# An antibody against an SseB N-terminal domain, edit by edit

The surface this antibody covered on its target, an SseB protein N-terminal domain-containing protein, had two main parts. One was an exposed strand edge ending in a polar turn. The other was a second strand leading into a short helix, with hydrophobic side chains alongside.

Target sequence: MTDLAPQTPIETLLKAAMDGAVPIRAFMEAFVASEVVLLTGSLVTPDGSGFDPLLFDKQGTLHVAVFTDPSRVGTYSQQAEHQIRWLMLDVLRRVPGGYGVVINPGTPLGFEISPSGVGEILKDFAQG

Starting heavy (VH) and light (VL) variable domains: VH: EVQLVESGGGLVKPGGSLRLSCAASGFTFRDSDMHWVRQAPGKGLEWVSSISAWGGFAYYADSVKGRFTISRDNSGNSLFLQMNSLRVEDTAVYYCAREQPIAVRKGPVEANNNWGQGTLVTVSS VL: QSVLTQTPSASGTPGQRVTISCSGSRSNLGLDHAYWFQQFPGAAPQLLIYRSDKRRSGVPARFSGSKSDTSASLAISGLRSEDEAHYYCAADGDFGPAWVFGGGTKVTVL

Folding the sequences together gives this model.
């Protein structure tokens, strides 16, 4: 069972945004600058090859799974060979076209970003 | 066999309240995102609210935010919608629906999407 | 203002091909997959097409979906009387598991 309470600053901001206490844009700005945990089938090499993240299929739309903290990974660790930490903006730049992102899948701190949502984030925050 | 059975609809005056229930069976309820979608008489489908798996965060259409509260009871395989401050424009058939995100290493799988038969809410003076 | 726009009706005789369009924008169908739901009178909607062009198990091959640029289409070839229904396109909302529906198209078999 995943803990409902936020355990990190970014999780606190996520919950505040979900509760309507802060704008979702404020969360997104902080989130893209934060590090996330990825589960992957291979280690990403310095040239960027080997990106093989755990995915979630939702009615045919694939989503890259990211976790705000290692404590959110749960039993999904059994489905991938590696757990790595990566800057979320760099993850977003590697998300294939037509893929979304899911944060903390299957938990009360879960948040889903559609492929169009990824596009909006990259347009708004992809500076350099 | 997947089943979603809505109940709790009825006639209510503007400003009143109703609580809808959706009883689920035939799938692992805690692993599914759950939704309420409504359809006013003679009109199209309108998404109302969703709640993520495991008793997760609730999401609302702007038209109902602040008035409706979605919730789930994973031990009782039930989804709920508490509707307060009802307005005439809330008159509709309310459907319970589910979808299940599935962890995969590659490629899409068959879609898991199921709907109940709906319960009618009529808001009228 | 509608996010996904469908023509309100379409018709054909048995055996004809009927095409239903769903117009969006670069910010939704330009990036997102389209979904199609079928709804018979008095019944709940049922998912027909997912991932823009994949038929759900049990959906006849005469139904086909496609997406190009910012538009999606559902085609029914070899129209049959049992295809008379309302058809709704849908897409995911940008954030959270929100859904966006088109206004629906009533298909009439003459």
């Amino acid at each position: 069972m995943t803990d409902l309470a936020p355990q990190t600053p970014i999780e606190t901001l996520l919950k505040a945004a979900m509760d309507g206490a802060v704008p979702i844009r404020a969360f997104m700005e902080a989130f893209v600058a934060s590090e996330v945990v990825l589960l992957t089938g291979s280690l990403v090499t310095p040239d960027g090859s080997g990106f093989d993240p755990l995915l979630f299929d939702k009615q045919g739309t694939l989503h890259v799974a990211v976790f705000t903290d290692p404590s959110r990974v749960g039993t999904y660790s059994q489905q991938a060979e590696h757990q790595i930490r990566w800057l979320m903006l760099d993850v977003l730049r590697r998300v294939p076209g037509g893929y979304g992102v899911v944060i903390n899948p299957g938990t009360p701190l879960g948040f889903e970003i559609s492929p169009s949502g990824v596009g909006e984030i990259l347009k708004d925050f992809a500076q350099g | 066999e997947v089943q979603l059975v809505e109940s709790g609809g009825g006639l209510v005056k503007p400003g009143g309240s109703l609580r809808l229930s959706c009883a689920a069976s035939g799938f692992t309820f805690r692993d599914s995102d759950m939704h309420w979608v409504r359809q006013a008489p003679g009109k199209g489908l309108e998404w109302v609210s969703s709640i993520s798996a495991w008793g997760g965060f609730a999401y609302y259409a702007d038209s109902v935010k602040g008035r409706f509260t979605i919730s789930r009871d994973n031990s009782g395989n039930s989804l709920f919608l508490q509707m307060n401050s009802l307005r005439v424009e809330d008159t509709a058939v309310y459907y319970c629906a589910r979808e299940q995100p599935i962890a995969v290493r590659k490629g899409p799988v068959e879609a898991n999407n199921n709907w109940g038969q709906g319960t009618l809410v009529t808001v009228s003076s | 203002q509608s996010v996904l726009t469908q023509t309100p009706s379409a018709s054909g005789t048995p055996g004809q091909r009927v095409t239903i369009s769903c117009s969006g924008s670069r910010s939704n169908l330009g990036l997102d997959h389209a979904y199609w739901f079928q709804q018979f009178p008095g019944a709940a909607p049922q998912l027909l097409i997912y991932r823009s062009d994949k038929r759900r198990s049990g959906v006849p091959a005469r139904f086909s979906g496609s997406k190009s640029d910012t538009s999606a289409s559902l085609a029914i070839s070899g129209l049959r009387s049992e295809d008379e229904a309302h058809y709704y396109c849908a897409a995911d909302g940008d954030f959270g598991p929100a859904w966006v529906f088109g206004g629906g198209t009533k298909v009439t078999v003459l």

Residues are numbered sequentially along each chain, without a standard antibody scheme. All structures and binding outcomes here were computed, not measured.

In the starting model, heavy CDR-H3 lay along target L55 to Q59, hydrogen bonding to the backbone through heavy I102 and V104. Heavy D33 and E99 formed salt bridges with target K58. Light CDR-L3 followed target E112 to S114, light F95 sat among target M28, F111 and I113, and light CDR-L1 met target S116.

A script chose the edits. Each mutant was compared with the parent sequence, meaning the best design up to that point.

## Around the target's Q59 turn

The first mutant combined heavy Y59F with heavy A111L, and was strongly disfavored by the calculation. Heavy Y59 had rested against target F111, and heavy A111 against target Q59. The mutant could not be placed reliably on the target, so there were no new contacts to read. Leucine may have crowded the turn, but the loss of the tyrosine hydroxyl was not tested separately.

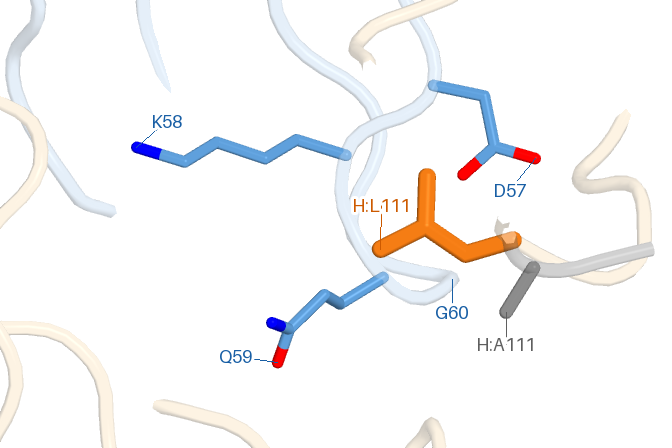
Heavy A111L near target D57, K58, Q59 and G60, with the old side chain in gray, the new one in orange and target residues in blue. The close-ups each come from a single predicted structure, whose polar contacts are dashed; some don't hold up in repeat predictions, and the text doesn't count them.

Heavy P108R with light H33T was predicted to destabilize the complex. The proline had lain against target G60, whereas the arginine only grazed target D57. The smaller threonine kept little of the histidine's contact with target T61. Both heavy D33 and E99 also lost their salt bridges to target K58, suggesting that the fit around the whole turn had loosened.

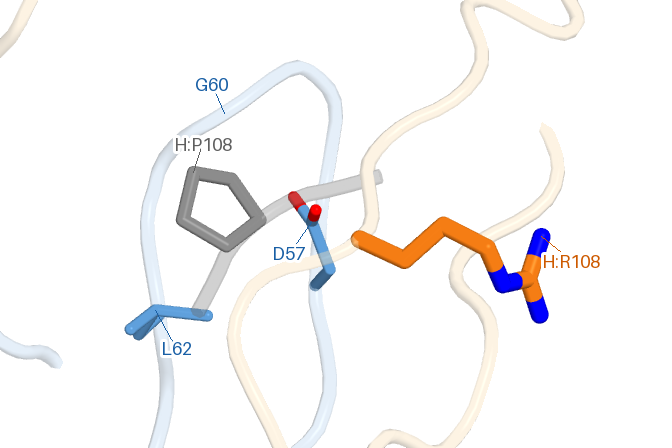
Heavy P108R with target D57, G60 and L62.

The single edit heavy A111P was favored by the calculation and entered the parent sequence. Proline leaned on target Q59 just as alanine had, so the contacts did not explain the gain. Its ring restricts the backbone and may have helped hold CDR-H3 in a suitable shape.

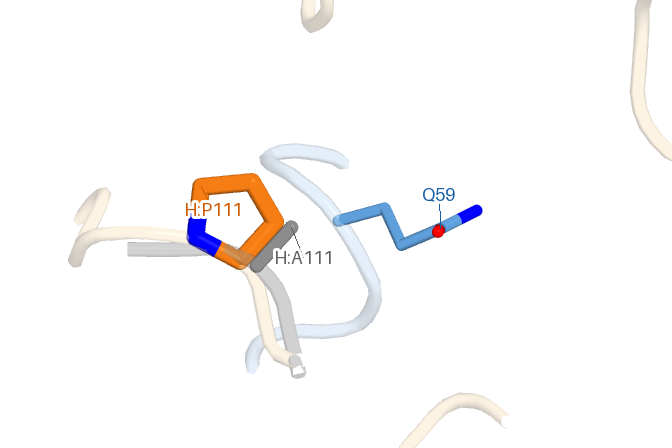
Heavy A111P beside target Q59.

## Along the two target strands

Pairing heavy I102T with light D32N was predicted to destabilize the complex severely. The threonine kept isoleucine's backbone hydrogen bond to target D57. The asparagine kept aspartate's hydrogen bonds to target S116 and added contact with target P115, while light S27 gained a backbone bond to target S116. Nothing in these contacts accounted for so large a drop.

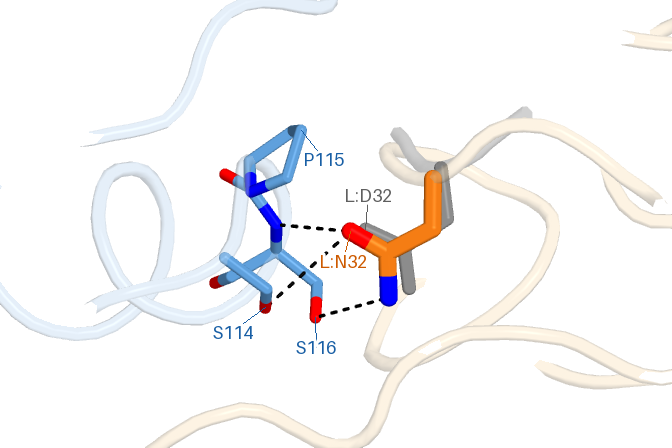
Light D32N with target S114, P115 and S116.

A mutant carrying heavy N112Y and light G96T was also heavily disfavored, and yielded no trustworthy model of the complex. In the parent sequence, heavy N112 had only brushed target Q59, while light G96 had made a backbone hydrogen bond with target E112. Glycine can adopt backbone shapes that are difficult for branched threonine, which was one plausible cause. The bulky tyrosine was another.

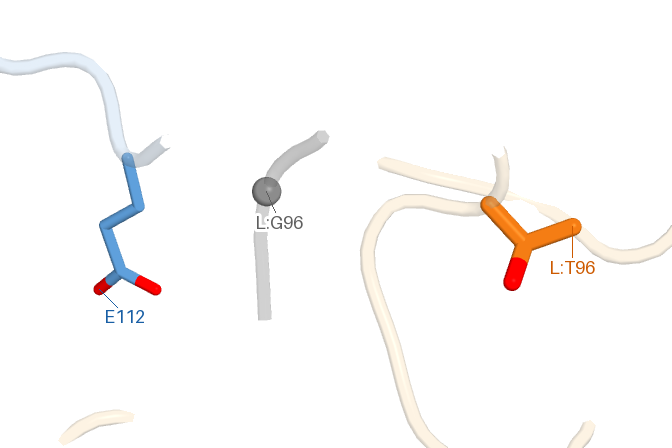
Light G96T beside target E112, with the mutant laid onto the parent sequence's pose.

On its own, heavy I102T was predicted to destabilize the complex by a wide margin. Its backbone bond to target D57 survived, but heavy A103 lost contact with target Y76, and light H33 with target T61. Threonine resembles isoleucine in its branching but is smaller and polar, so the hydrophobic side chain may have been supporting the loop. This edit could have been enough to explain the earlier result with light D32N.

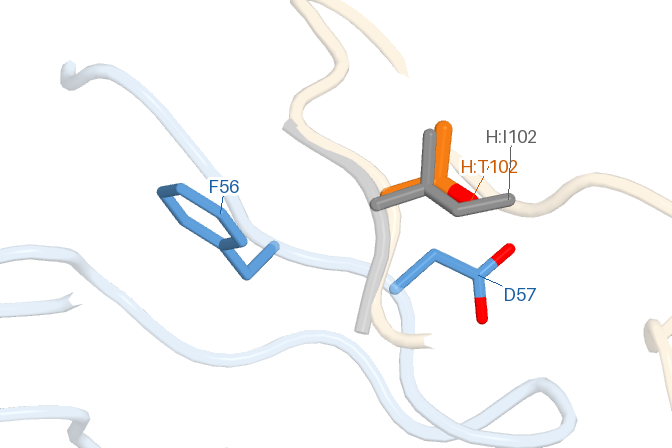
Heavy I102T with target F56 and D57.

## The target's T107 loop and S116 helix

Heavy G55S left the prediction essentially unchanged and was not kept. The glycine's backbone hydrogen bond with target T107 gave way to serine contact with target P108, apparently an even trade.

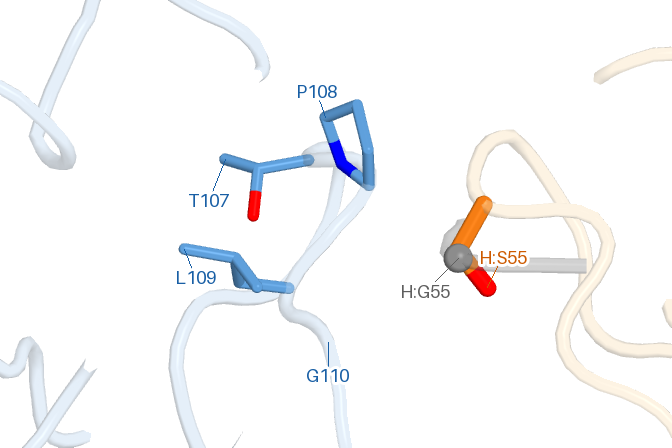
Heavy G55S near target T107, P108, L109 and G110.

The calculation favored light D32N together with light D94L, and both edits were carried forward. Light N32 retained the hydrogen bonds to target S116 and added one to target S114. Light L94 gave up aspartate's hydrogen bond to target S116, but kept the backbone bonds to target S114 and extended its packing to target E120. Light R26 and N28 gained backbone bonds to target S116, although heavy F57 slipped off target F111 and light Y50 off target Q59.

Removing negative charge near target E120 may have let the light loops settle against the helix. Neither edit was tested alone, so the credit belonged to the pair.

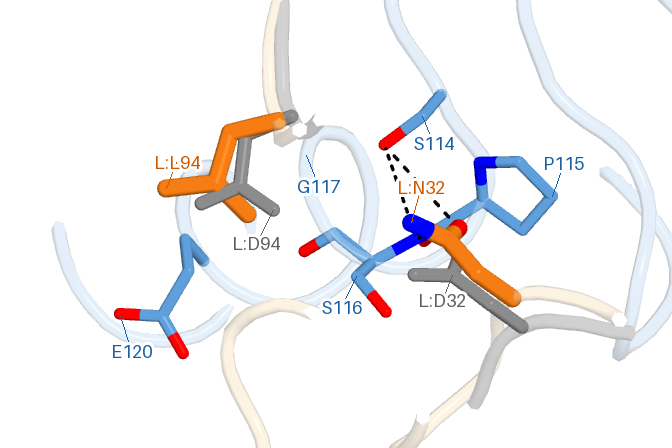
Light D94L and D32N with target S114, P115, S116, G117 and E120.

## Heavy and light contacts across the site

Heavy Y59F plus heavy V104R was neither favored nor disfavored, and the parent sequence stood. Heavy position 59 made only slight contact with target F111, with or without its hydroxyl. Heavy R104 kept valine's backbone bond to target L55 and its contact with target D57, but no longer packed against target L55. That tolerance suggested the backbone mattered more than the side chain here. It also cast suspicion on heavy A111L in the first mutant, though the parent sequence had since changed.

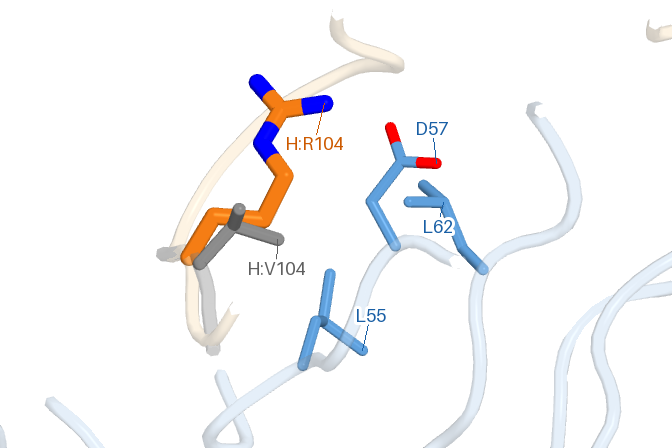
Heavy V104R with target L55, D57 and L62.

A large destabilization was predicted for light N32Q with light Y35L. Glutamine, longer than asparagine by a methylene, still bonded to target S114 and touched target P115, but lost its hold on target S116. Leucine stayed against target Q59 yet could not replace the tyrosine's hydrogen bonds to that residue's backbone and to target T61. Both edits removed polar contacts, and either could have driven the drop.

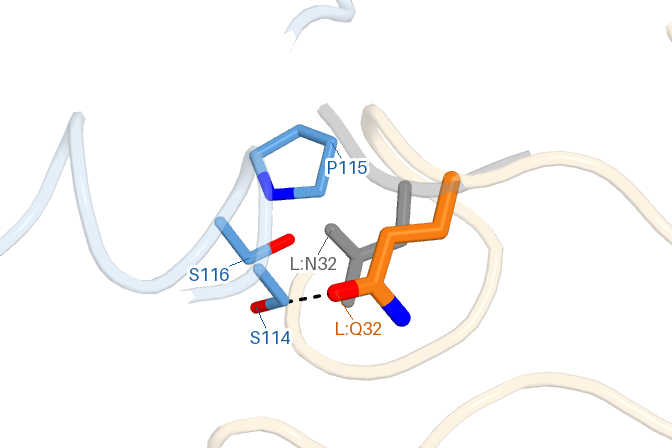
Light N32Q with target S114, P115 and S116.

Heavy Y59V and heavy N112K together were predicted to stabilize the complex, and joined the parent sequence. Valine had no consistent target contact where tyrosine had skimmed target F111, and lysine brushed target Q59 as lightly as asparagine had. The visible changes lay elsewhere. Heavy F57 regained target F111, and heavy W54 moved from target F56, V102 and P105 to target T107 and P108. A smaller residue at heavy 59 may have let CDR-H2 resettle, but heavy W54 had shifted similarly in the Y59F/V104R mutant without benefit, so the cause remained uncertain.

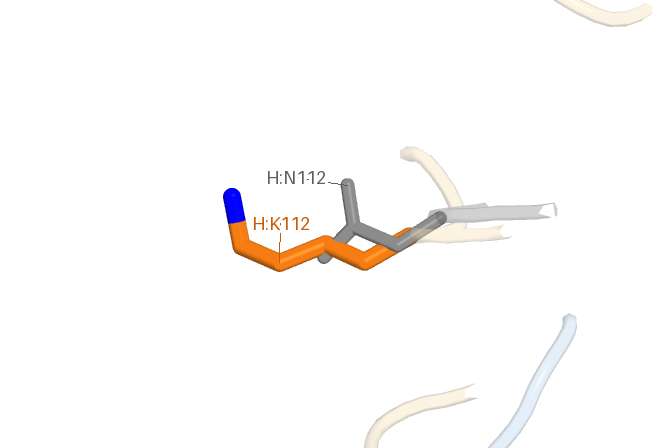
Heavy N112K, with no target residue close enough to be drawn.

## Near target E120, E112 and K58

Light S27R made no appreciable difference to the calculation and was set aside. Serine had just reached target S116, whereas arginine formed a salt bridge with target E120. Meanwhile, light R26 lost its backbone bond to target S116. The changes may have cancelled, and exposed salt bridges often contribute little because water already solvates both charges well.

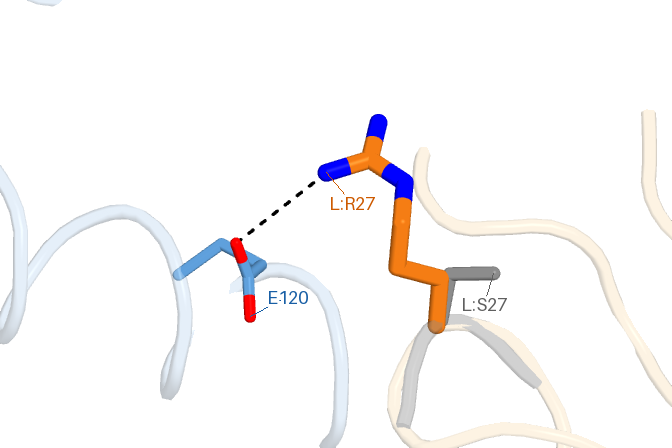
Light S27R beside target E120.

The combination of heavy D33R and heavy P111Q was disfavored. Aspartate had paired with target K58 while sitting near the like charge of target E112. Arginine reversed this arrangement, pairing with target E112 but bringing positive charge against target K58. Glutamine added a hydrogen bond to the backbone of target Q59, yet replaced the proline favored earlier. Heavy N113 also lost its packing against target Q59, and light H33 against target T61. The new bonds seemed insufficient to offset these changes.

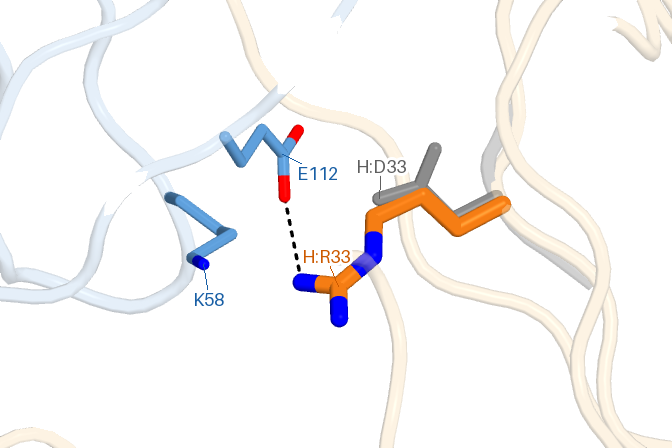
Heavy D33R with target K58 and E112.

## The CDR3 loops and their neighbors

Predicted stability held about level with heavy V109G and light L94P, which were not adopted. Glycine lost valine's packing against target D57, and proline lost leucine's against target S116, G117 and E120, while heavy P108 picked up target L62. Both edited positions kept their backbone hydrogen bonds, to target D57 and S114 respectively. Those bonds therefore looked more important than the side-chain packing, and the earlier light D94L may have contributed mainly by removing a charge.

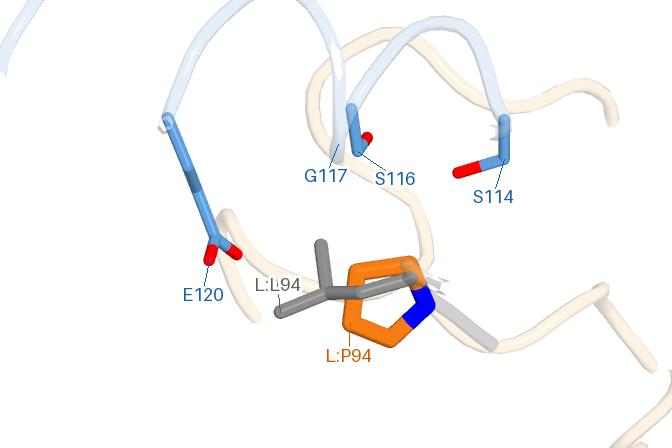
Light L94P with target S114, S116, G117 and E120.

The calculation strongly disfavored heavy R105I with light G96F. The arginine had formed a salt bridge with target D52 and hydrogen bonds to the backbone of target D52, P53 and Q79. Isoleucine can do neither with its side chain, and it instead lay along target L55 to D57 and L62, taking up a backbone bond to target L55. Heavy I102 lost its backbone bond to target D57, suggesting that CDR-H3 had slid along the strand. Light F96 kept glycine's bond with target E112 and added contact with target F111, but its own effect could not be separated.

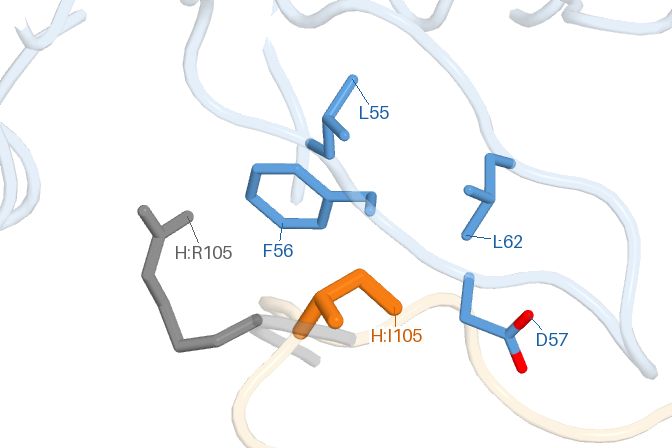
Heavy R105I with target L55, F56, D57 and L62, the parent sequence's structure laid onto the new pose.

Heavy I102P alongside light Y35R was predicted to destabilize the complex. Proline preserved the backbone bond to target D57 and packed against that residue. Arginine hydrogen bonded to target Q59 but lacked the tyrosine's bond to target T61. Target K58 exchanged its salt bridge with heavy D33 for one with light D92, and heavy P108 left target G60. The turn appeared to have been reseated less well, though either edit could have been responsible.

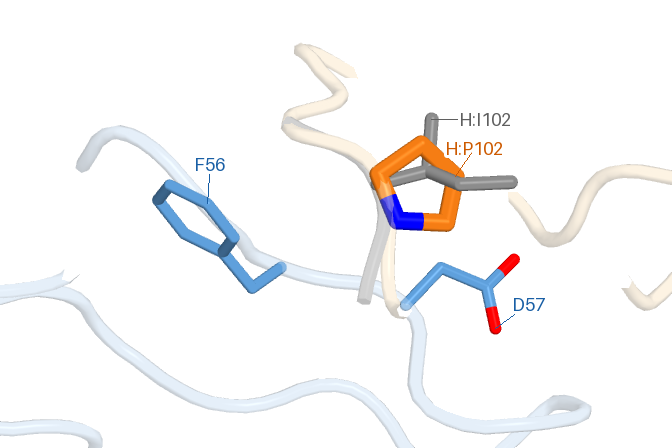
Heavy I102P with target F56 and D57.

## The resulting antibody

The best design carried heavy Y59V, A111P and N112K with light D32N and D94L. It was strongly favored by the calculation over the starting antibody, and its interface was modelled with confidence.

Final sequences: VH: EVQLVESGGGLVKPGGSLRLSCAASGFTFRDSDMHWVRQAPGKGLEWVSSISAWGGFAVYADSVKGRFTISRDNSGNSLFLQMNSLRVEDTAVYYCAREQPIAVRKGPVEPKNNWGQGTLVTVSS VL: QSVLTQTPSASGTPGQRVTISCSGSRSNLGLNHAYWFQQFPGAAPQLLIYRSDKRRSGVPARFSGSKSDTSASLAISGLRSEDEAHYYCAADGLFGPAWVFGGGTKVTVL

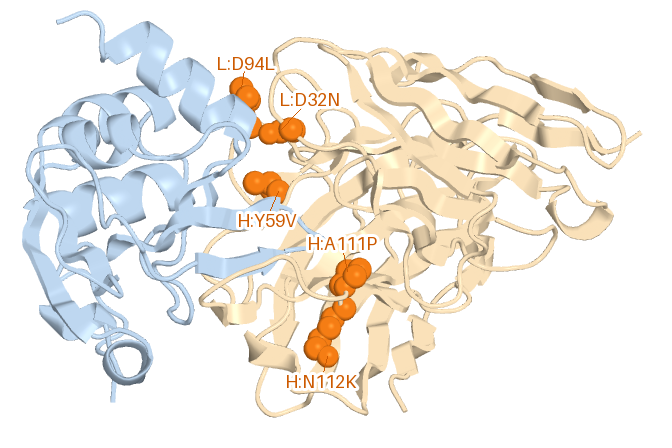
The whole final complex, with the target in pale blue, the antibody in pale orange and side chains that differ from the start as orange spheres.

## What this target wants from a binder

The predictions favored backbone pairing with both target strands: heavy 102 and 104 with target D57 and L55, and light 94 and 96 with target S114 and E112. Side chains at heavy 104, heavy 109 and light 94 could vary while their backbone bonds held. The clearest single-edit preferences were isoleucine over threonine at heavy 102 and proline over alanine at heavy 111.

Evidence from paired edits was less certain. It favored arginine at heavy 105 for target D52, acidic heavy 33 and 99 around target K58, and tyrosine at light 35 for target Q59 and T61. Near the target's S116 helix, it favored a short amide at light 32 with an uncharged residue at light 94. Valine at heavy 59 and lysine at heavy 112 were favored together, for unclear reasons. Aromatic light F95 and heavy W54 and F57 supplied hydrophobic contact, but were never edited.

The predictions argued against replacing light G96 with larger residues, placing positive charge beside target K58, or accepting a new salt bridge at the cost of existing contacts around the target's Q59 turn.